Engineer: The target is a YdhG-like domain-containing protein: MNPSERIDQQIAALNDWRGHMMTRLRKLILEADPDITEEWKWETAVWSHQGLVCAVGAFKQTIKMNFFQGAFLEDPQKLFNAGLDAKKTRAIDFREGHTVDESALKDLIRAAVAHNSGGKRG

The starting binder is a nanobody, numbered sequentially along its chain: EVQLVESGGGLVQPGGSLTLSCAASGFTISNYNAAWYRQAPGKKRELVAYIDVAGEPDYMKSVKGRFTISRDNAKNSVYLQMNSLRAEDTAVYYCAAERFLSELSYWGQGTLVTVSS

Structure prediction before any mutation:
């Protein structure tokens, strides 16, 4: 089973707002850059572009979007709200009813992609 | 049966070394962030060393440079190499595993390390 099919299965198993949120986040990730690829790593949905970009996991009351290099990204809209003391990673915790700033989120994803493409020498 | 089993604890003199091992069974440790915690008598449990799913380690300040956490996913195991041991390192050491991007976690039973002259 390929990574995209595994992600489909995970989303389908979530019969509530979390399934809808994962679908929305997946769409935004793929819209941010056409060269982003979907992976299934650590039994988790992962997106990559010349290295790890982000991952999305489901908790009982939260969808968490993890940025593997988030500490190195500019976040002018302060989207990161979890893992703020971590060495390299940052995350966004989404709860039911959370409004997603889609433009700001795509910009953040593009920043992560750019970091992988040219900024690995940081 | 899900288990984390620590081993390698014991009595050691100051300046000595020990290697702690943590063997996972019933689950695949490679999908987990792993950590070593310790608890001295009468004290709160504290995080000693952490290694994420990607293999990136981090350490509490007092052990940095002396302790090394590592993982061997092929052996389903995590290790803590402890060098230049001090009396204040005396504690029960616990292995813990936290599922990547999930609420699931497991704990071992602990292994005693005593540093005494």
């Amino acid at each position: 089973m390929n990574p995209s099919e595994r992600i489909d299965q995970q989303i389908a198993a979530l019969n509530d707002w979390r399934g809808h949120m994962m679908t929305r986040l997946r769409k935004l990730i793929l819209e941010a850059d056409p060269d982003i690829t979907e992976e299934w790593k650590w039994e988790t949905a992962v997106w990559s572009h010349q290295g790890l970009v982000c991952a999305v996991g489901a908790f009982k009351q939260t969808i968490k979007m993890n940025f593997f290099q988030g500490a190195f990204l500019e976040d002018p809209q302060k989207l990161f709200n979890a893992g703020l003391d971590a060495k390299k990673t940052r995350a966004i915790d989404f709860r039911e009813g959370h409004t997603v700033d889609e433009s700001a989120l795509k910009d953040l994803i593009r920043a992560a992609v750019a970091h992988n493409s040219g900024g690995k020498r940081g | 049966e899900v288990q984390l089993v620590e081993s390698g604890g014991g009595l050691v003199q100051p300046g000595g070394s020990l290697t702690l091992s943590c063997a996972a069974s019933g689950f695949t440790i490679s999908n987990y962030n792993a950590a070593w915690y310790r608890q001295a008598p009468g004290k709160k449990r504290e995080l000693v060393a952490y290694i994420d799913v990607a293999g990136e380690p981090d350490y509490m300040k007092s052990v940095k440079g002396r302790f090394t956490i590592s993982r061997d996913n092929a052996k389903n195991s995590v290790y803590l190499q402890m060098n230049s041991l001090r009396a204040e390192d005396t504690a029960v050491y616990y292995c813990a595993a936290e599922r990547f991007l999930s609420e699931l976690s497991y704990w071992g039973q602990g292994t005693l390390v005593t540093v005494s002259s």

Analyst: All structures and binding outcomes here are predictions, with no experimental measurements behind them.

Engineer: Hypothetically, would N31->Y/L101->W make this binder worse or better at binding the target?

Analyst: Far worse, by prediction. Binder N31 in CDR1 rests against target W42 and hydrogen-bonds to target E43, while binder L101 in CDR3 lies across the target's strand residues T44, A55, V56, G57, K64 and N66. The mutant cannot be placed reliably. Large rings may not fit these sites, but either mutation could be responsible.

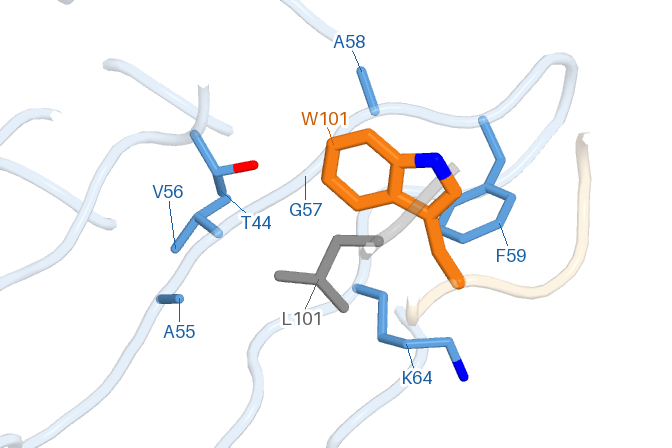
L101->W overlaid on the earlier pose, with the old side chain gray, the new one orange and target residues, including T44, A55 and G57, blue. Here and below, any dashes link polar atoms that lie close in one sampled model; the text goes by what most predictions agree on, which may be fewer bonds.

Engineer: Compare V53->I/A54->L with the running best: which binds more tightly?

Analyst: The mutant is predicted to, and it becomes the running best. In CDR2, I53 keeps valine's contact with target W42. A54 has no steady contact, whereas L54 reaches target W42 and L52, and the backbone of binder F100 gains a hydrogen bond to target T44. Covering more hydrophobic surface plausibly helps, though neither mutation is isolated.

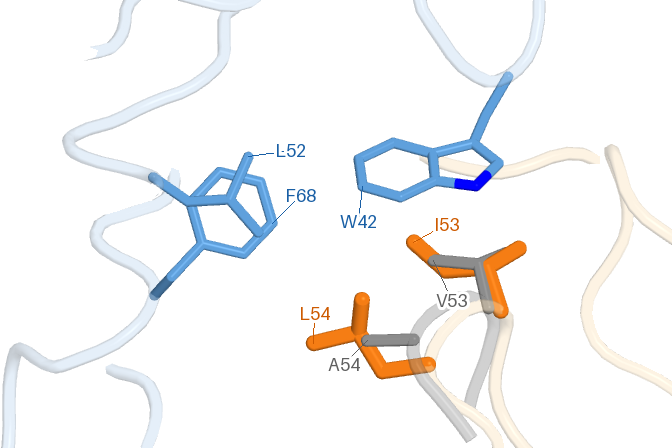
V53->I/A54->L beside target W42, L52 and F68.

Engineer: Is S30->R/E56->D likely to harm binding?

Analyst: No, it is predicted to help, and both mutations carry forward. Binder position 30 only grazes target W42 as either serine or arginine. In CDR2, the shorter D56 keeps the salt bridge to target K88 and also packs against it, while binder F100 loses its new backbone hydrogen bond. A snugger charge pair may explain the gain, but R30 could contribute too.

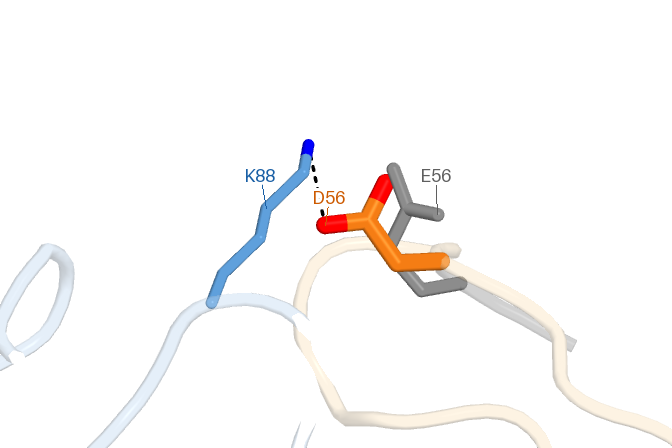
E56->D beside target K88.

Engineer: Is binding worse or better with N31->D/I53->L?

Analyst: Far worse in the prediction. Binder D31 loses asparagine's hydrogen bond to target E43 and now only brushes target W42, which L53 still contacts as I53 does. Aspartate cannot replace the amide as a hydrogen-bond donor and may be repelled by the glutamate, but this pair cannot assign the blame.

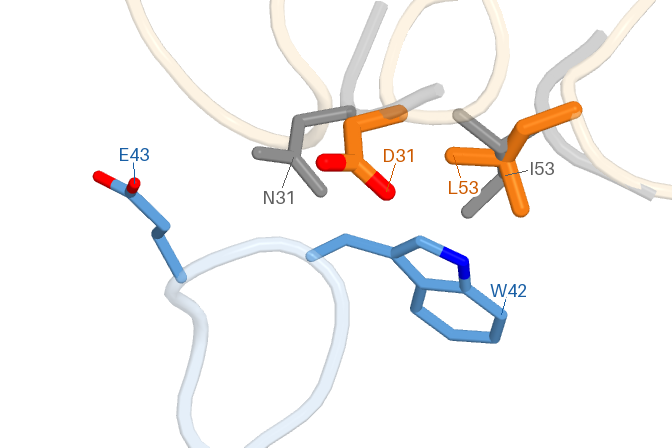
N31->D/I53->L beside target W42 and E43.

Engineer: Would N31->V/L101->D make the binder worse or better?

Analyst: Predicted binding is far worse, and no dependable pose emerges. Valine has no side-chain donor to replace the bond from binder N31 to target E43. Aspartate would put a charge where binder L101 covers target A55, V56 and G57, and burying a charge is usually costly. Either loss could matter.

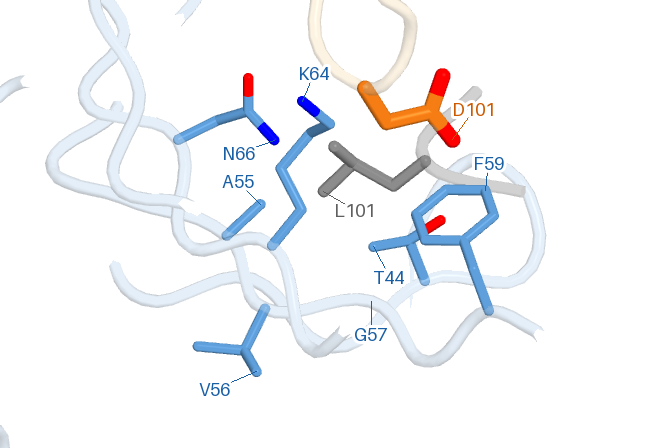
L101->D with target residues including A55, V56, G57 and K64.

Engineer: Which binds more tightly, F100->W/E103->V or the running best?

Analyst: The running best, by a wide predicted margin. Its F100 nestles among target W42, T44, A55 and F68, and its E103 lies against target F59 and K60, hydrogen-bonding to the K60 backbone. The mutant's placement is uncertain. Tryptophan may be too large for that site, and valine's side chain cannot make the hydrogen bond.

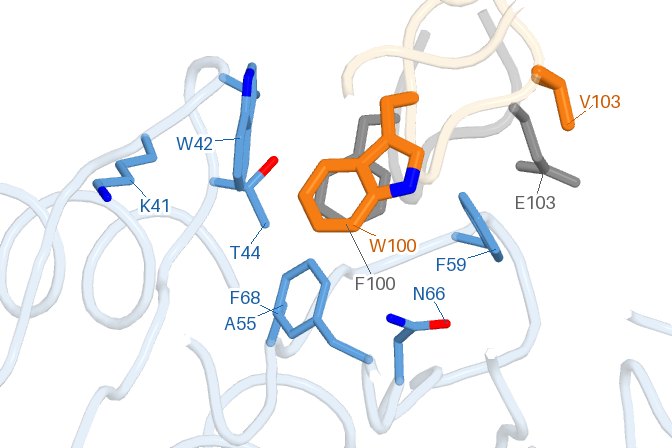
F100->W/E103->V with target residues including W42, T44, F59 and F68.

Engineer: Is R30->N/R99->W likely to be harmful?

Analyst: Yes, it is predicted to be very harmful, leaving no trustworthy pose. Binder R30 hardly meets target W42, but R99 in CDR3 holds target E43 through both a salt bridge and a hydrogen bond to its backbone. Losing that charge pair seems the likelier cause, although the two mutations are not separated.

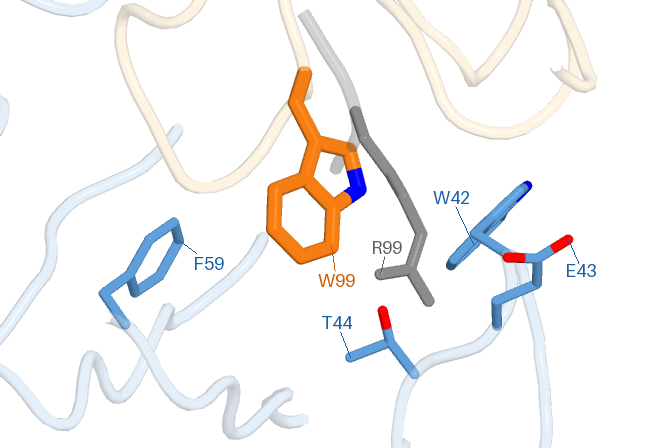
R99->W beside target W42, E43, T44 and F59.

Engineer: Does binding get worse or better with I53->V/S105->T?

Analyst: Neither; it is predicted to be about the same, so the running best stays. Valine contacts target W42 as isoleucine does, and binder position 105 in CDR3 has no steady contact either way. This hints that A54->L matters more than V53->I in their earlier joint gain.

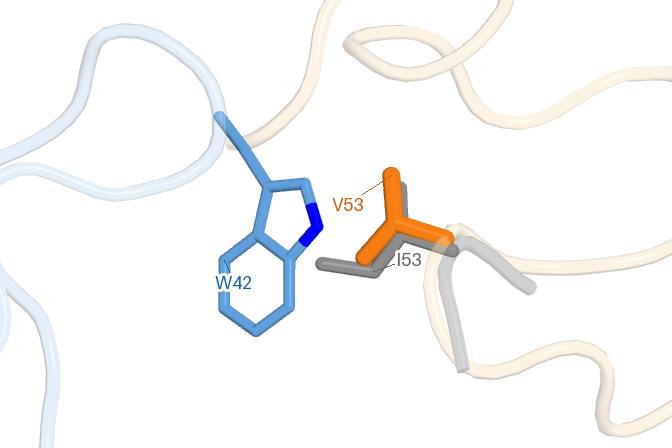
I53->V beside target W42.

Engineer: Hypothetically, would I53->L alone make binding worse or better?

Analyst: Far worse, as computed. Both side chains sit against target W42, so the contacts don't explain it. Isoleucine and valine branch at the beta carbon and leucine does not, so this binder position may prefer that shape. I53->L could therefore account for the N31->D/I53->L result by itself.

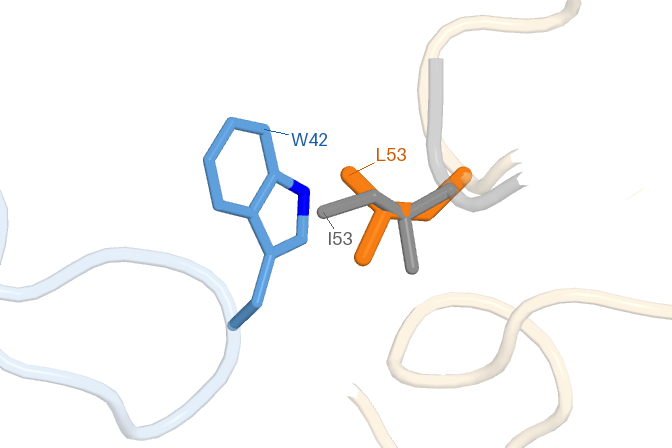
I53->L beside target W42.

Engineer: Compare L101->W/S102->F with the running best: which binds more tightly?

Analyst: The running best is predicted to, by far. The pose shifts: binder residue 101 leaves most of its strand contacts and, as tryptophan, meets target W42, N66, F68 and T89. Binder S102 only skims target F59, whereas F102 reaches target A82, G83, A86, T89, R90 and A91.

Binder R99 gains target F59, but binder F100 trades target W42 and F68 for V56 and G57, and binder E103 loses its bond to the target K60 backbone. The new contacts apparently don't repay displacing CDR3.

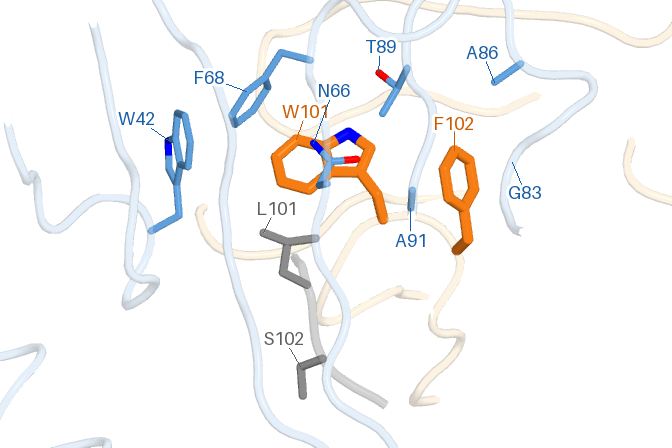
L101->W/S102->F with the old binder overlaid on the new pose, near target residues including W42, F68 and T89.

Engineer: Is L54->I/L101->Y likely to hurt binding?

Analyst: Yes, the predicted loss is large, and the mutant has no reliable placement. Binder L54 normally touches target W42 and L52, and L101 covers the target strands. Another aromatic at 101 faring badly suggests limited room there, though the altered branching at 54 may also cost something.

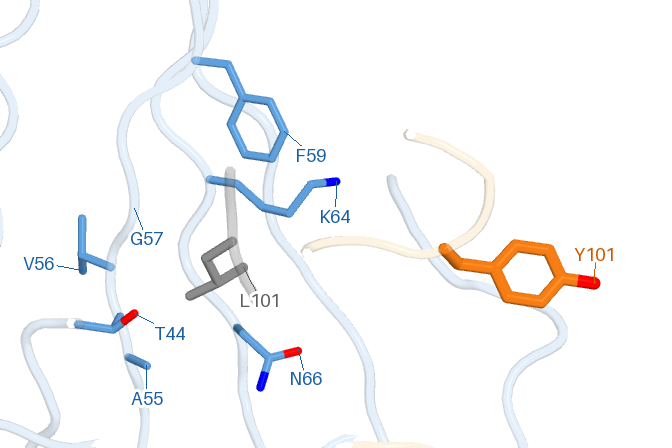
L101->Y overlaid on the earlier pose, near target residues including T44, V56 and N66.

Engineer: Is binding worse or better with N31->D/S102->T?

Analyst: It is computed to be far worse. Binder D31 still lies against target W42, but the hydrogen bond to target E43 gives way to two negative charges close together. Binder position 102 just grazes target F59 before and after. Repulsion at 31 is the natural inference, although threonine is not cleared.

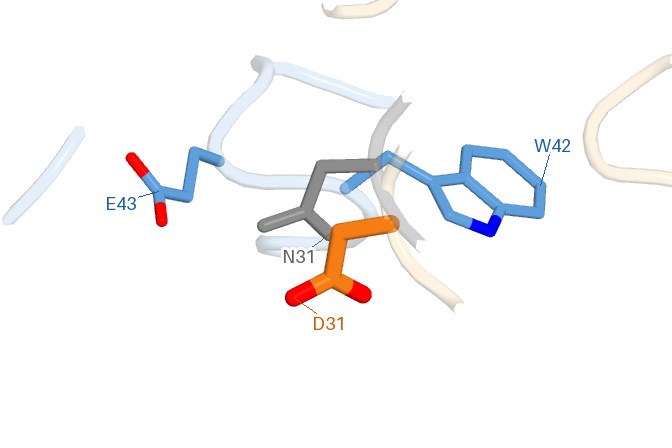
N31->D beside target W42 and E43.

Engineer: Would I53->R/R99->K make this a worse binder or a better one?

Analyst: A far worse one, by prediction, with no convincing pose. Arginine brings a long, charged side chain to where binder I53 meets the ring of target W42. Lysine at binder position 99 retains the positive charge that pairs with target E43, so it looks the milder change, but the pair alone cannot show that.

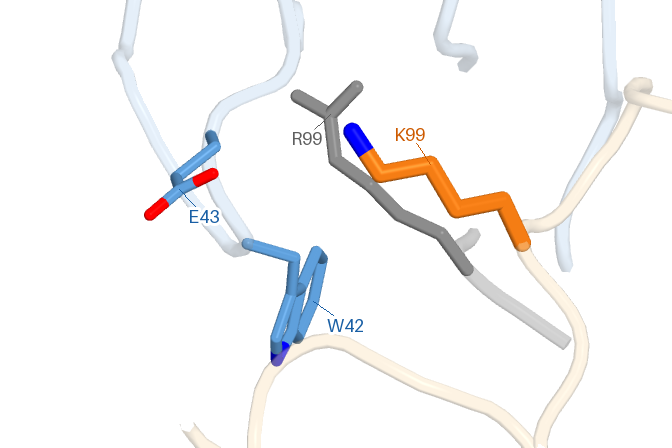
R99->K overlaid on the earlier pose, beside target W42 and E43.

Engineer: Between R99->K alone and the running best, which binds more tightly?

Analyst: The mutant, according to the prediction, so it is the new running best. Binder K99 keeps the salt bridge to target E43 and packs against that residue, giving up arginine's hydrogen bond to its backbone. The slimmer lysine may fit more comfortably. This also points to I53->R as the trouble in the previous mutant.

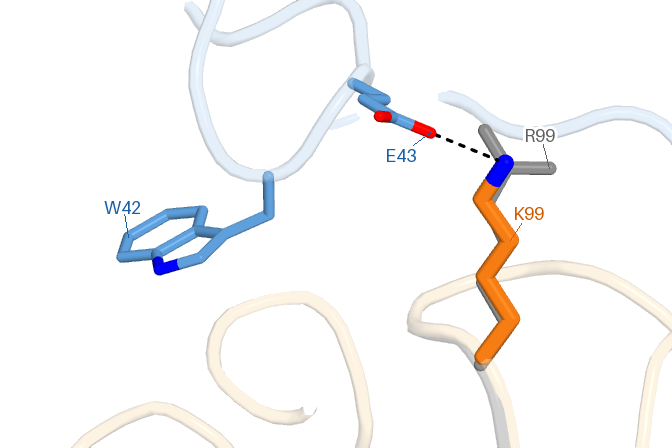
R99->K beside target W42 and E43.

Engineer: Is E103->D likely to be harmful?

Analyst: No, it is predicted to be roughly neutral, and E103 stays. Binder D103 keeps the contact with target F59 and the hydrogen bond to the target K60 backbone. Its packing against K60 goes, as does that of binder D56 against target K88. The acid's hydrogen bond may matter more than its length.

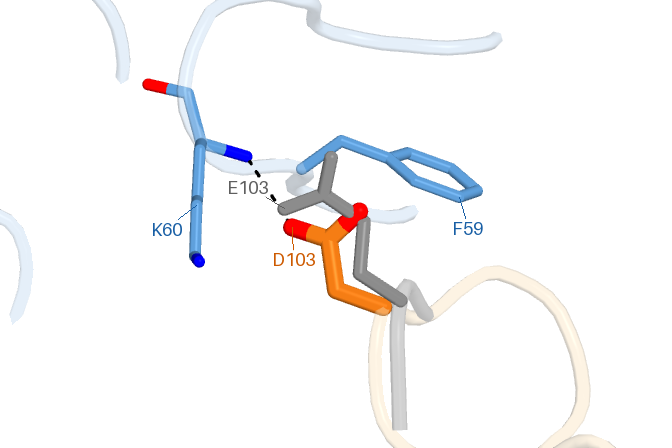
E103->D beside target F59 and K60.

Engineer: Is binding worse or better with D58->P/S102->A?

Analyst: Far worse, as modelled. Binder D58 in CDR2 forms a salt bridge with target K87, while proline makes no steady contact. Binder position 102 stays at the fringe of target A58 and F59. Framework K64 of the binder no longer sits near the like charge of target K87, but that relief seems too small to offset the lost bridge or proline's backbone constraint.

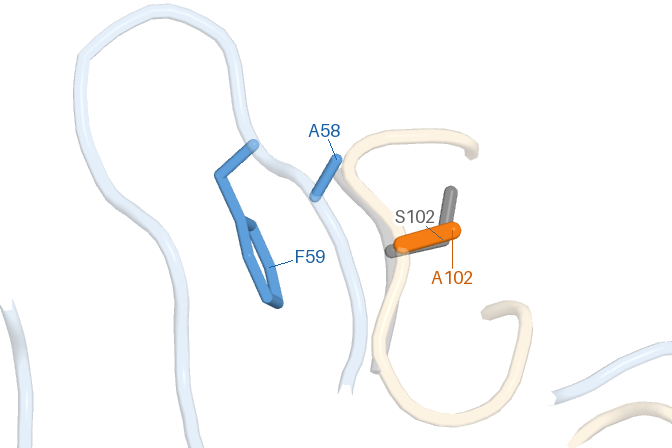
S102->A beside target A58 and F59.

Engineer: Hypothetically, would F100->P weaken or strengthen binding?

Analyst: It is predicted to weaken it greatly, and the binder can no longer be placed with confidence. Proline removes the ring that sits among target W42, T44, A55 and F68, and it may also bend CDR3. This single mutation shows the position is sensitive, without separating those two effects.

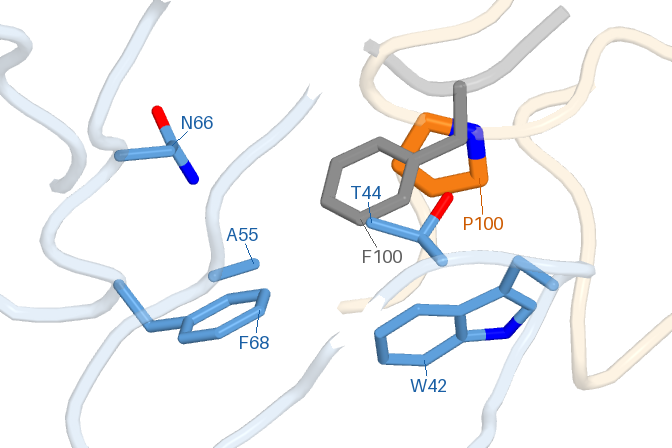
F100->P with target W42, T44, A55, N66 and F68.

Engineer: Compare D58->F/K99->L with the running best: which binds more tightly?

Analyst: The running best, with a large predicted advantage. Binder F58 loses the salt bridge to target K87 and finds no steady partner, while L99 loses the one to target E43 and merely brushes target W42. Binder K64 again escapes the charge of target K87, but removing two charge pairs probably outweighs that.

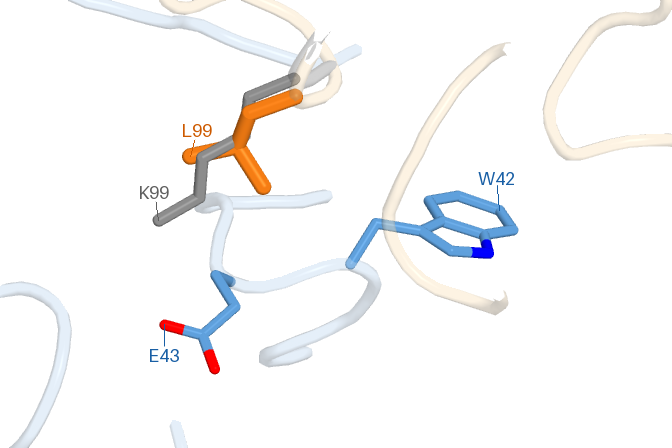
K99->L beside target W42 and E43.

Engineer: Is S105->V likely to harm binding?

Analyst: No, predicted binding is about the same, and the running best is unchanged. Neither serine nor valine at binder position 105 makes steady contact with the target, which probably explains the tolerance, as with threonine earlier.

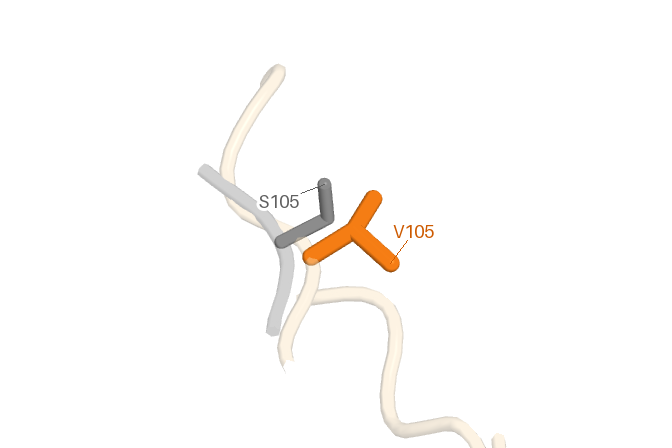
S105->V, with no target residue close enough to be drawn.

Engineer: Which design is best overall?

Analyst: The one carrying S30->R/V53->I/A54->L/E56->D/R99->K. It is predicted to bind far better than the start, and its interface is modelled with confidence. Its sequence is: EVQLVESGGGLVQPGGSLTLSCAASGFTIRNYNAAWYRQAPGKKRELVAYIDILGDPDYMKSVKGRFTISRDNAKNSVYLQMNSLRAEDTAVYYCAAEKFLSELSYWGQGTLVTVSS

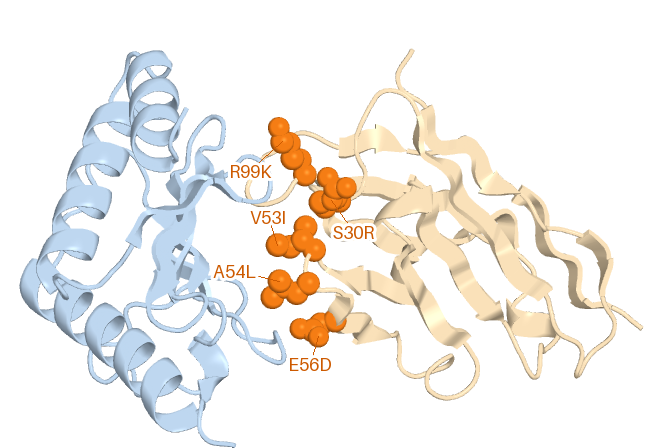
The whole final complex, with the target pale blue, the binder pale orange and side chains that differ from the start as orange spheres.

Engineer: What does this target want from a binder?

Analyst: The predictions favor a closely fitted hydrophobic center. In the binder, that means phenylalanine at 100 among target W42, T44, A55 and F68, leucine at 101 across the target strands, beta-branched isoleucine or valine at 53 against target W42, and leucine at 54 reaching target W42 and L52.

Around that center they favor matched polar partners. Target E43 takes a neutral hydrogen-bond donor at binder 31 and a positive charge at 99, with lysine preferred to arginine. Binder aspartates at 56 and 58 pair with target K88 and K87, and either acid at binder 103 reaches the target K60 backbone. Binder 105 tolerates the small side chains tried.

They argue directly against leucine at binder 53 and proline at 100. On the less certain evidence of paired mutations, they also disfavor arginine at 53, an acid at 31, aromatics or an acid at 101, and removing the charges at 58 and 99.